# Mutational analysis of a minibinder against a helix-turn-helix transcriptional regulator

The starting design was a 73-residue minibinder that could not be placed with confidence on its target, a helix-turn-helix transcriptional regulator from Eubacteriales.

Target sequence: MENLQDTTINCPYMTMQRLLSGKWTLLILCYLRRGALRFSELMRYMPTLTQATLTKQLRKLENDDLIKRTIYPEVPPRVEYELTETGKELLPVLDTLGQFGMKYLSTHLNIKPEEICSDAGTMDCRCHAIKTK

Starting binder sequence: PPPDPPPWSPEYITEMLYAAFGIDPNEDEGADEGESELERFARLFRRAVREAKSPAELEAARINLAEVERQLQ

All structures, and all judgments of whether a mutation strengthened, weakened or preserved binding, were computed rather than measured. Each variant was built on and compared with the best design up to that point, called the template. Mutation names always refer to the binder.

## I63V

The I63V variant was predicted to leave the binder about as able to bind the target. In helix 3, the smaller valine lay against target V75, whereas the position of the original isoleucine was uncertain. This hydrophobic contact brought no evident benefit, and the starting design remained the template.

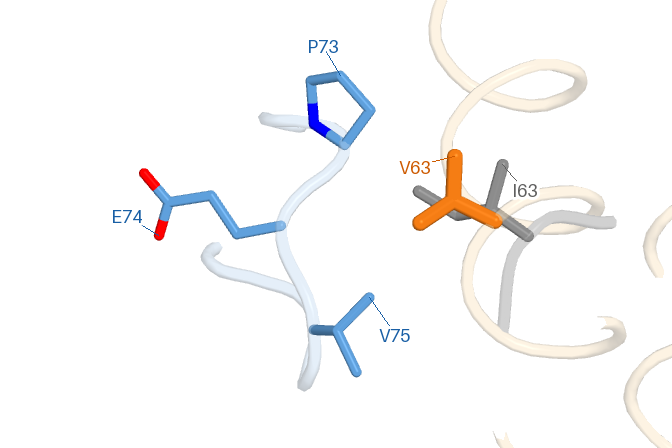
I63V near target P73, E74 and V75, with the old side chain in gray, the new one in orange and target residues in blue. The close-ups each come from a single predicted structure, whose polar contacts are dashed; only those that persist from model to model count as bonds in the text.

## M16I

For M16I, the computational call was no appreciable difference. A branched isoleucine replaced the flexible methionine in helix 1 and rested on target P77. With no reliable placement of the template, old and new contacts could not be compared. M16 was retained.

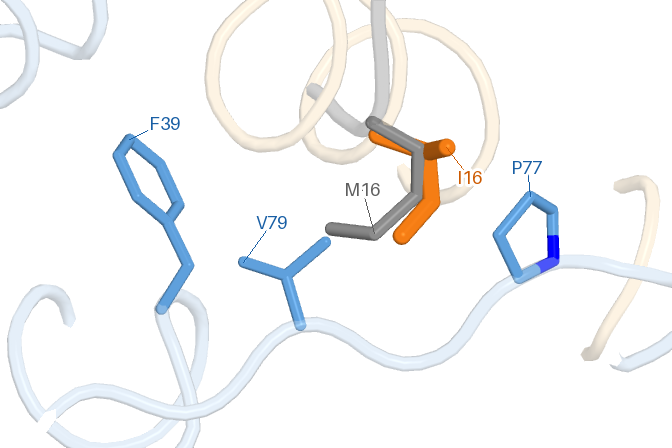
M16I with target F39, P77 and V79.

## I13V+Y18F

Checked in silico, I13V+Y18F looked neutral. Both helix 1 mutations were conservative, shortening one side chain by a carbon and removing a hydroxyl from the other. The binder's position was unresolved before and after, and neither mutation was kept.

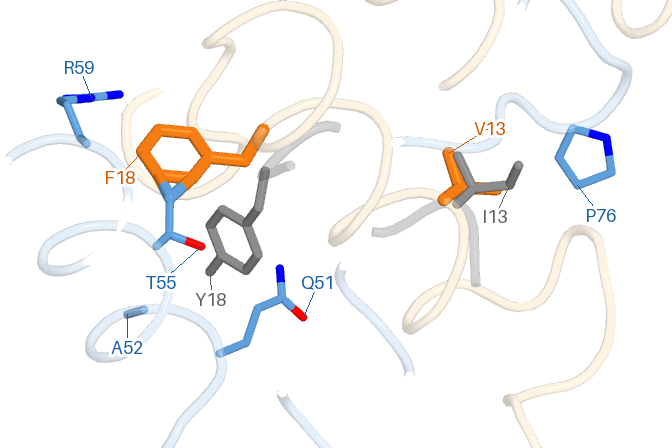
I13V+Y18F with target Q51, A52, T55, R59 and P76.

## Y12H

The sequence containing Y12H was predicted to bind about as tightly as the template. A smaller, more polar ring in helix 1 left the binder still without a defined placement, so no contacts could be assigned. Y12 stayed.

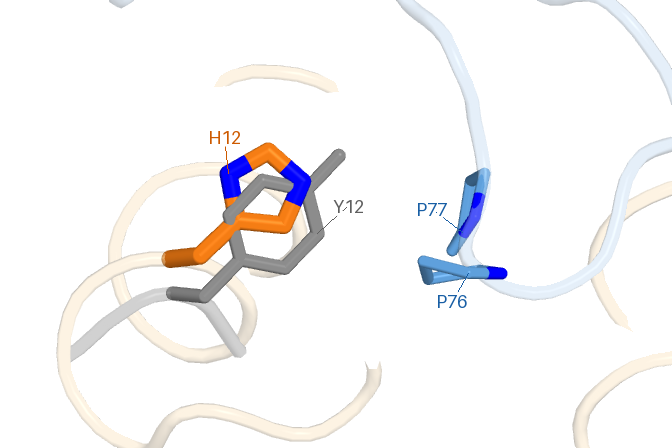
Y12H beside target P76 and P77.

## A20L+I63R

The A20L+I63R variant was expected to be less able to bind the target. It added bulk to helix 1 and replaced a hydrophobic side chain in helix 3 with a positive charge. Neither it nor the template had a dependable binding geometry, so contacts could not explain the decline. Both mutations were dropped.

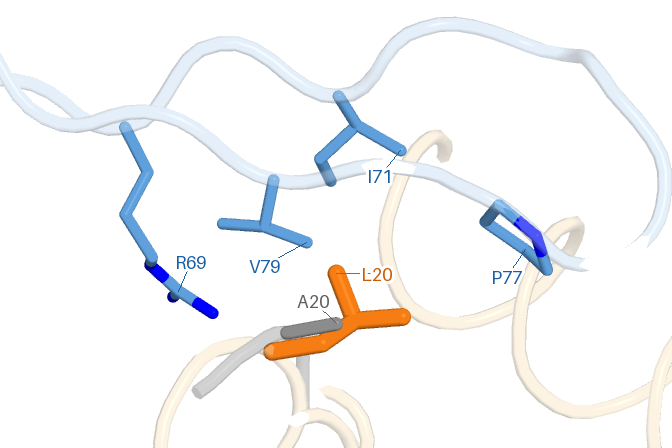
A20L with target R69, I71, P77 and V79.

## D4Q

For D4Q, the computed verdict was essentially no change. In the N-terminal loop, a neutral glutamine replaced an aspartate whose contacts were unknown, and it formed a hydrogen bond to target S40. That bond brought no clear advantage, and D4 was retained.

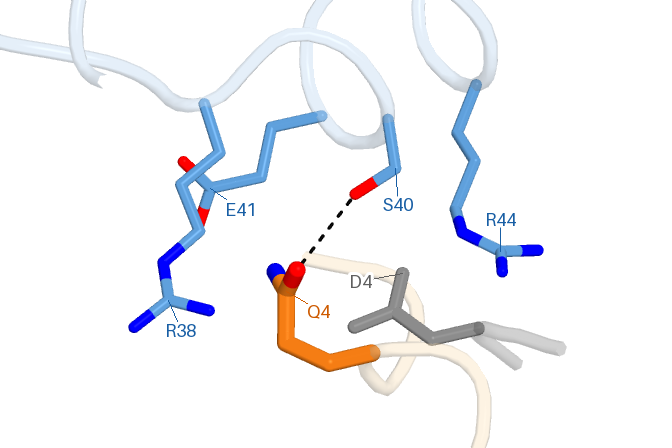
D4Q with target R38, S40, E41 and R44.

## F21L+K53R

Assessed in silico, F21L+K53R looked like a downgrade. Helix 1 lost an aromatic ring, while a loop residue exchanged one positive group for another. The interface remained undefined, leaving the cause and the responsible mutation unknown. The template was unchanged.

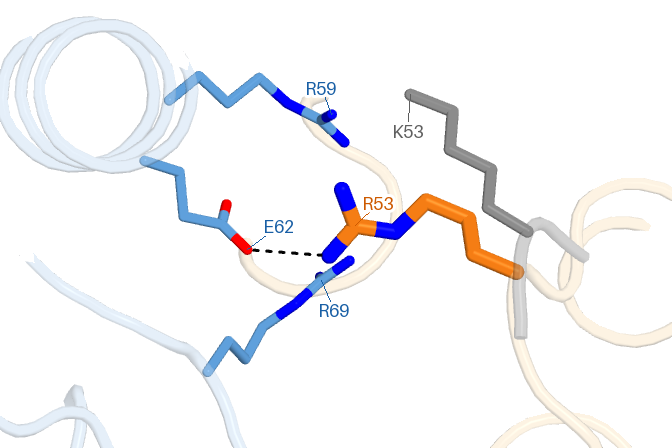
K53R with target R59, E62 and R69.

## G22E+A60V

The sequence containing G22E+A60V was predicted to bind the target more tightly. Unlike the template, it could be placed with confidence. In helix 3, V60 nestled against target I71, P73 and P77, a nonpolar patch suited to a small branched side chain. E22, in the loop after helix 1, only grazed target R59 and R69, although its charge complemented theirs. The two contributions could not be separated in this comparison, and both mutations entered the new template.

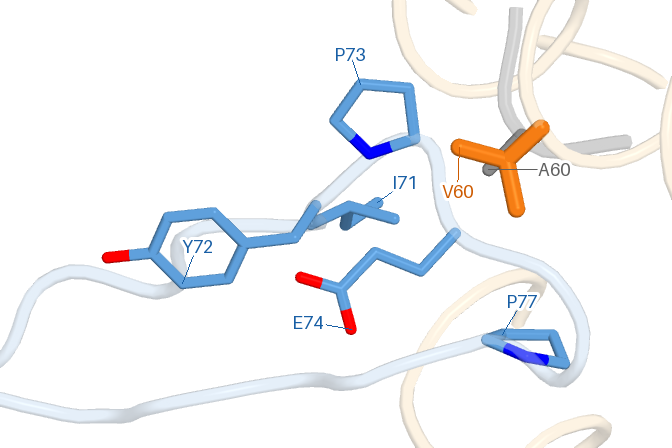
A60V with target I71, Y72, P73, E74 and P77.

## I13L

The I13L variant was expected to be about as able to bind as the template. The isoleucine in helix 1 had made marginal contact with target P76, and the leucine merely brushed P76 and P77. Elsewhere, binder P1 lost its packing against target R44. Position 13 appeared peripheral enough to accept either isomer, and I13 stayed.

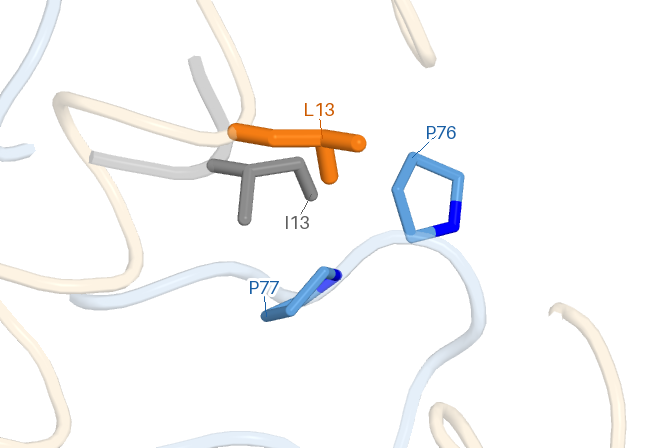
I13L beside target P76 and P77.

## P5L

For P5L, the computational call was better binding. The proline in the N-terminal loop had no consistent contact with the target, whereas the leucine lay against target S40. Binder W8 shifted from target V75 to P77, and binder Y12 also gained packing on P77. On the other hand, binder P1 lost its packing on target R44, binder E15 lost its packing on target Q51, and binder D4 approached the like-charged target E41.

A longer side chain on a less constrained backbone may have let the loop settle more favorably overall. P5L joined G22E+A60V in the template.

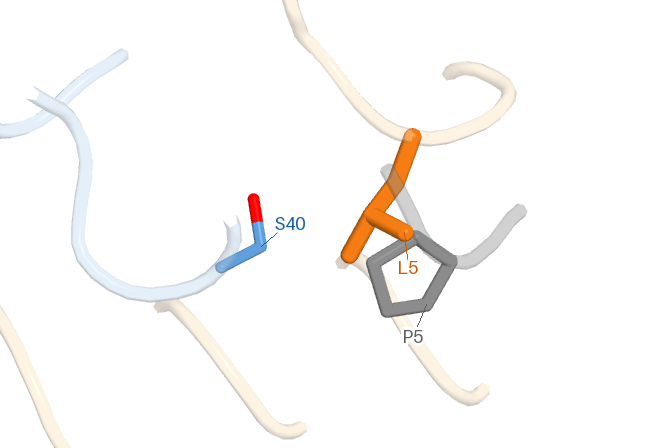
P5L beside target S40.

## E15N

Checked in silico, E15N looked like a severe downgrade. The glutamate in helix 1 had rested on target F39 and formed a hydrogen bond to target S40. With asparagine, the binder could no longer be positioned reliably. The shorter, uncharged side chain probably could not span the aromatic ring and still engage the serine, suggesting that E15 acted as an anchor. The mutation was discarded.

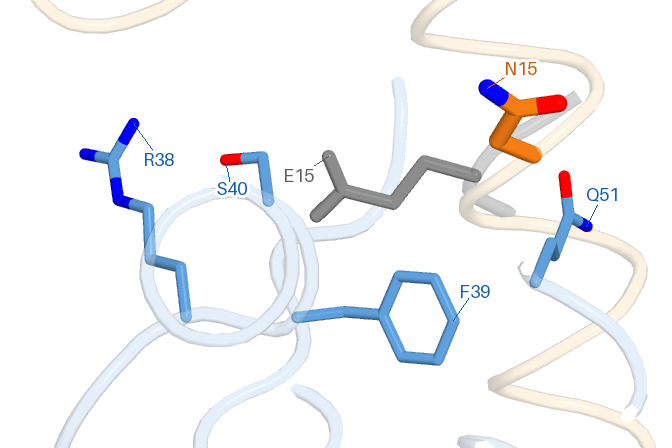
E15N with target R38, F39, S40 and Q51.

## E22G

The sequence containing E22G, a return to the starting residue, was predicted to bind more loosely. In the template, this loop glutamate now packed against target T55 and R59 and formed a salt bridge with R59, despite lying near the negative target E62. Glycine kept only a glancing contact with R59.

The effects spread across the interface. Binder L5 lost its packing on target S40, binder E15 lost its hydrogen bond to that serine, and binder W8 moved from target P77 back to V75. New contacts from binder F45 to target P77 and from binder N64 to the backbone of target E74 did not compensate. The reversion indicated that E22 contributed in its own right in this template, and it was retained.

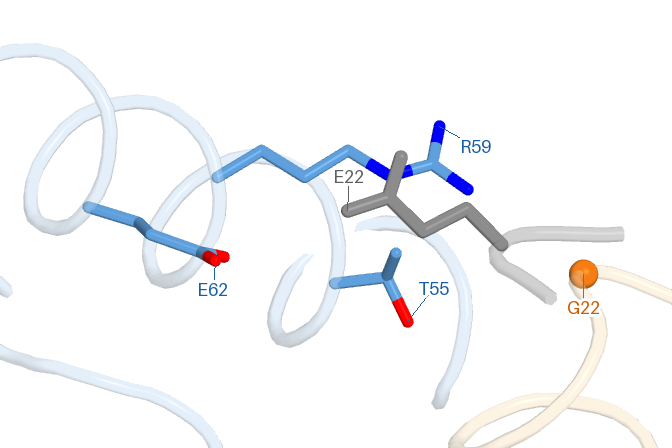
E22G with target T55, R59 and E62.

## E22L

The E22L variant was expected to be less able to bind the target. Leucine packed more broadly than glutamate, against target T55, L58, R59, R69 and Y81, and its backbone formed a hydrogen bond to R59. Binder Y18 also gained contacts with target A52 and T55. However, the salt bridge was gone, and binder L5 and P7 lost their packing on target S40 and P76, respectively.

Together with E22G, this suggested that the charge pairing with R59 mattered more than the extent of packing at this position. E22 remained in the template.

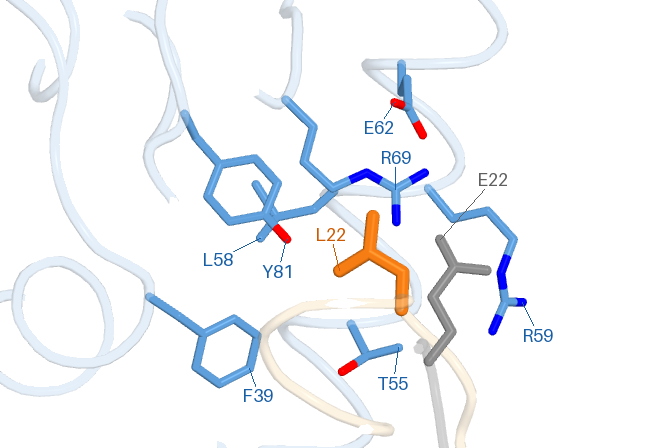
E22L with target F39, T55, L58, R59, E62, R69 and Y81.

## Y12E+A20D

For Y12E+A20D, the computed verdict was far worse binding. In helix 1 of the template, Y12 lay across target P76 and P77 and formed a hydrogen bond to the P77 backbone, while the backbone of A20 bonded to target R69. The variant had no dependable placement. Losing the aromatic ring against the prolines, or forcing carboxylates into a largely nonpolar interface, could have been responsible, but neither mutation was tested alone. Both were dropped.

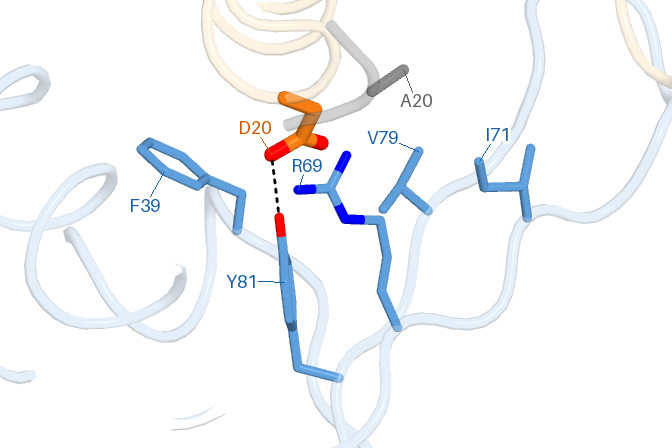
A20D with target F39, R69, I71, V79 and Y81.

## E59W

Examined in silico, E59W looked like a downgrade. The glutamate in helix 3 had touched only target P73, while the tryptophan spread over P73, E74, V75 and P77. At the same time, binder V60 and I63 lost their packing on P73. The bulky ring may therefore have displaced neighbors that already fitted this target loop. E59 was kept.

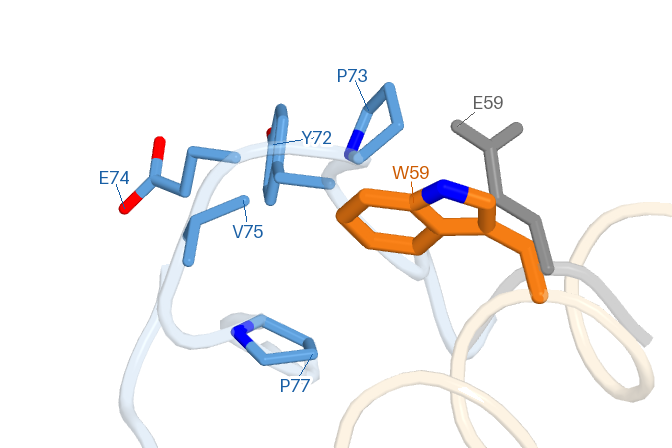
E59W with target Y72, P73, E74, V75 and P77.

## N64L

The sequence containing N64L was predicted to bind the target far more tightly. The asparagine in helix 3 had scarcely reached target P77, whereas the leucine packed against it. Binder W8 also regained contact with target V75. A proline ring offers a nonpolar surface with no hydrogen-bonding partner for an amide, so leucine probably completed the hydrophobic enclosure of P77. N64L was carried forward with P5L+G22E+A60V.

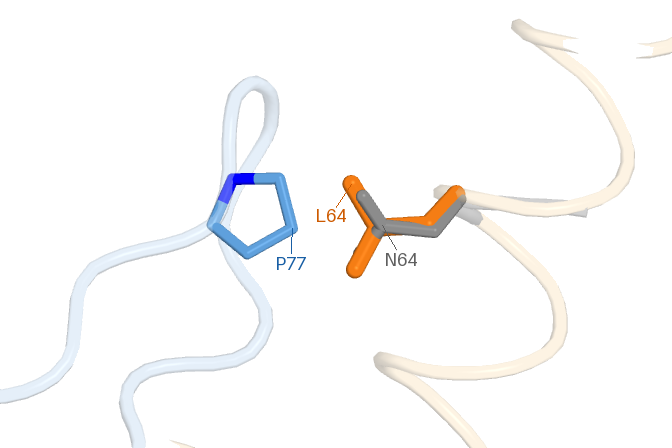
N64L beside target P77.

## Y18V

The Y18V variant was expected to be less able to bind the target. Valine in helix 1 contacted the same residues as tyrosine, target F39 and Q51, but other interactions shifted. Backbone hydrogen bonds from binder P2 to target R38 and from binder A19 to target Y81 were lost, as was the packing of binder E22 on target T55. New hydrogen bonds from binder E15 to the backbone of target S40 and from binder D24 to target Q51 did not make up the difference. The smaller side chain may have altered how the helix was seated, and Y18 stayed.

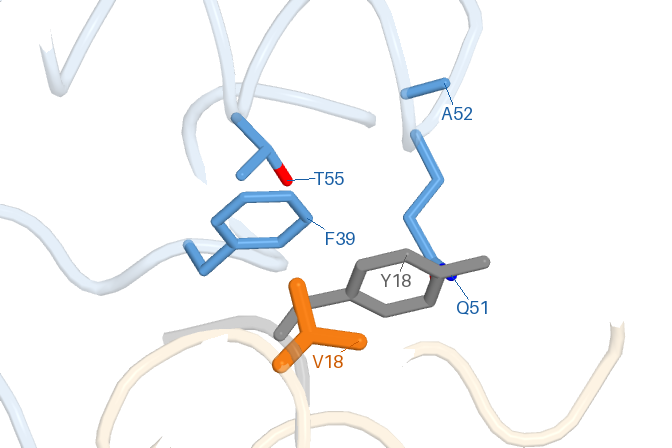
Y18V with target F39, Q51, A52 and T55.

## A20Q+E59D

For A20Q+E59D, the computational call was much weaker binding. In the template, the backbone of A20 in helix 1 bonded to target R69, and E59 in helix 3 rested on target P73. The variant's position on the target was unresolved. Every variant that enlarged A20 had fared poorly, consistent with limited room there, but each carried a second mutation, so the shortening of E59 could not be excluded as the cause. Neither mutation was kept.

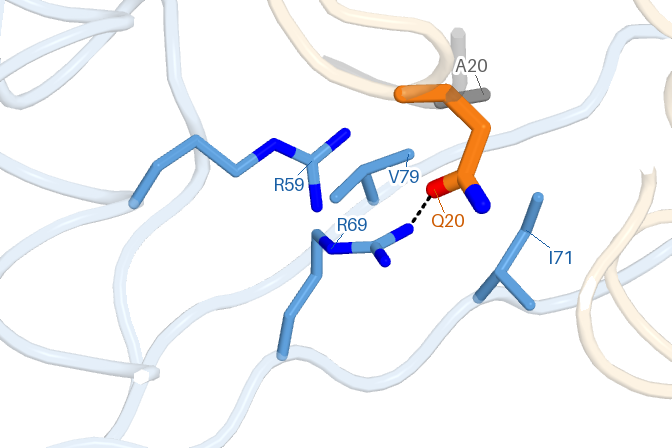
A20Q with target R59, R69, I71 and V79.

## Y18R

Checked in silico, Y18R looked like a major downgrade. Arginine formed a hydrogen bond to target Q51 but did not reproduce the tyrosine's packing on F39 and Q51. Binder P2 gained contact with target R44, while the salt bridge from binder D4 to R44 disappeared, along with the packing of binder L5 and the hydrogen bond of binder E15 at target S40.

Valine had preserved contact with F39 and cost less, suggesting that this helix 1 position was best served by an uncharged packing surface, preferably an aromatic one. The earlier neutral result for I13V+Y18F was compatible with that reading, though it came from an undefined complex. Y18 was retained.

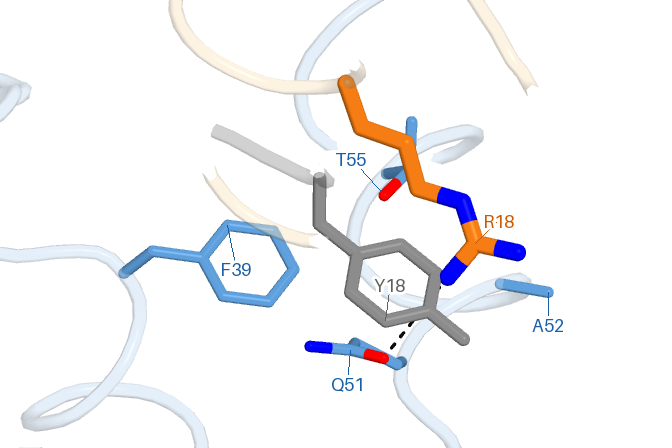
Y18R with target F39, Q51, A52 and T55.

## Final design and interface preferences

The best design was P5L+G22E+A60V+N64L. It was predicted to bind far better than the starting design, and its interface was modelled with confidence.

Final binder sequence: PPPDLPPWSPEYITEMLYAAFEIDPNEDEGADEGESELERFARLFRRAVREAKSPAELEVARILLAEVERQLQ

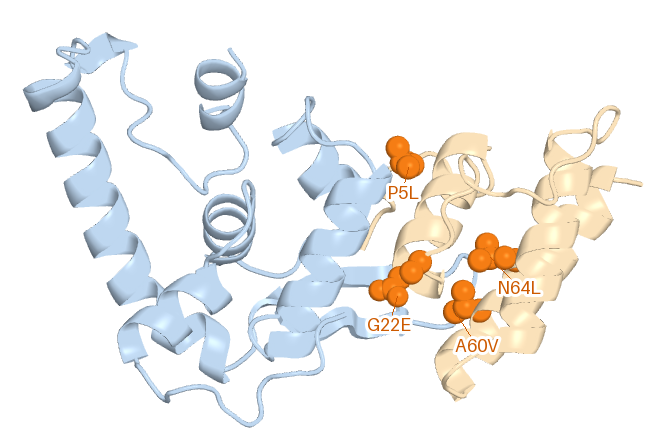
The final complex, with the target in pale blue, the binder in pale orange and the side chains that differ from the start as orange spheres.

The predictions favored a hydrophobic enclosure around the target's proline-rich loop, from P73 to P77, and the flanking I71 and V79. Binder helix 3 supplied aliphatic side chains at A56, V60, I63 and L64, while binder P7, W8, Y12 and M16 added further packing. Leucine at position 64 gave the clearest gain from a single mutation.

Near target F39, the favored design had an aromatic residue at binder position 18 and small residues at 19 and 20, where the helix backbone bonded to target R69 and Y81. Glutamate was preferred at position 15, for its hydrogen bond to target S40, and at position 22, for its salt bridge with target R59. Leucine at position 5 added packing on S40. Salt bridges from binder D4 to target R44 and from binder E57 to target R69 were also modelled, although their individual value was not established.

The predictions disfavored shortening E15 to asparagine, removing the charge of E22, replacing Y18 with a small or positive side chain, and crowding target P73 with tryptophan at binder position 59. Larger residues at position 20 were also suspect, on the evidence of paired mutations only. Overall, the models favored side chains that filled a gap while preserving the main anchors over those that gained contact at the anchors' expense.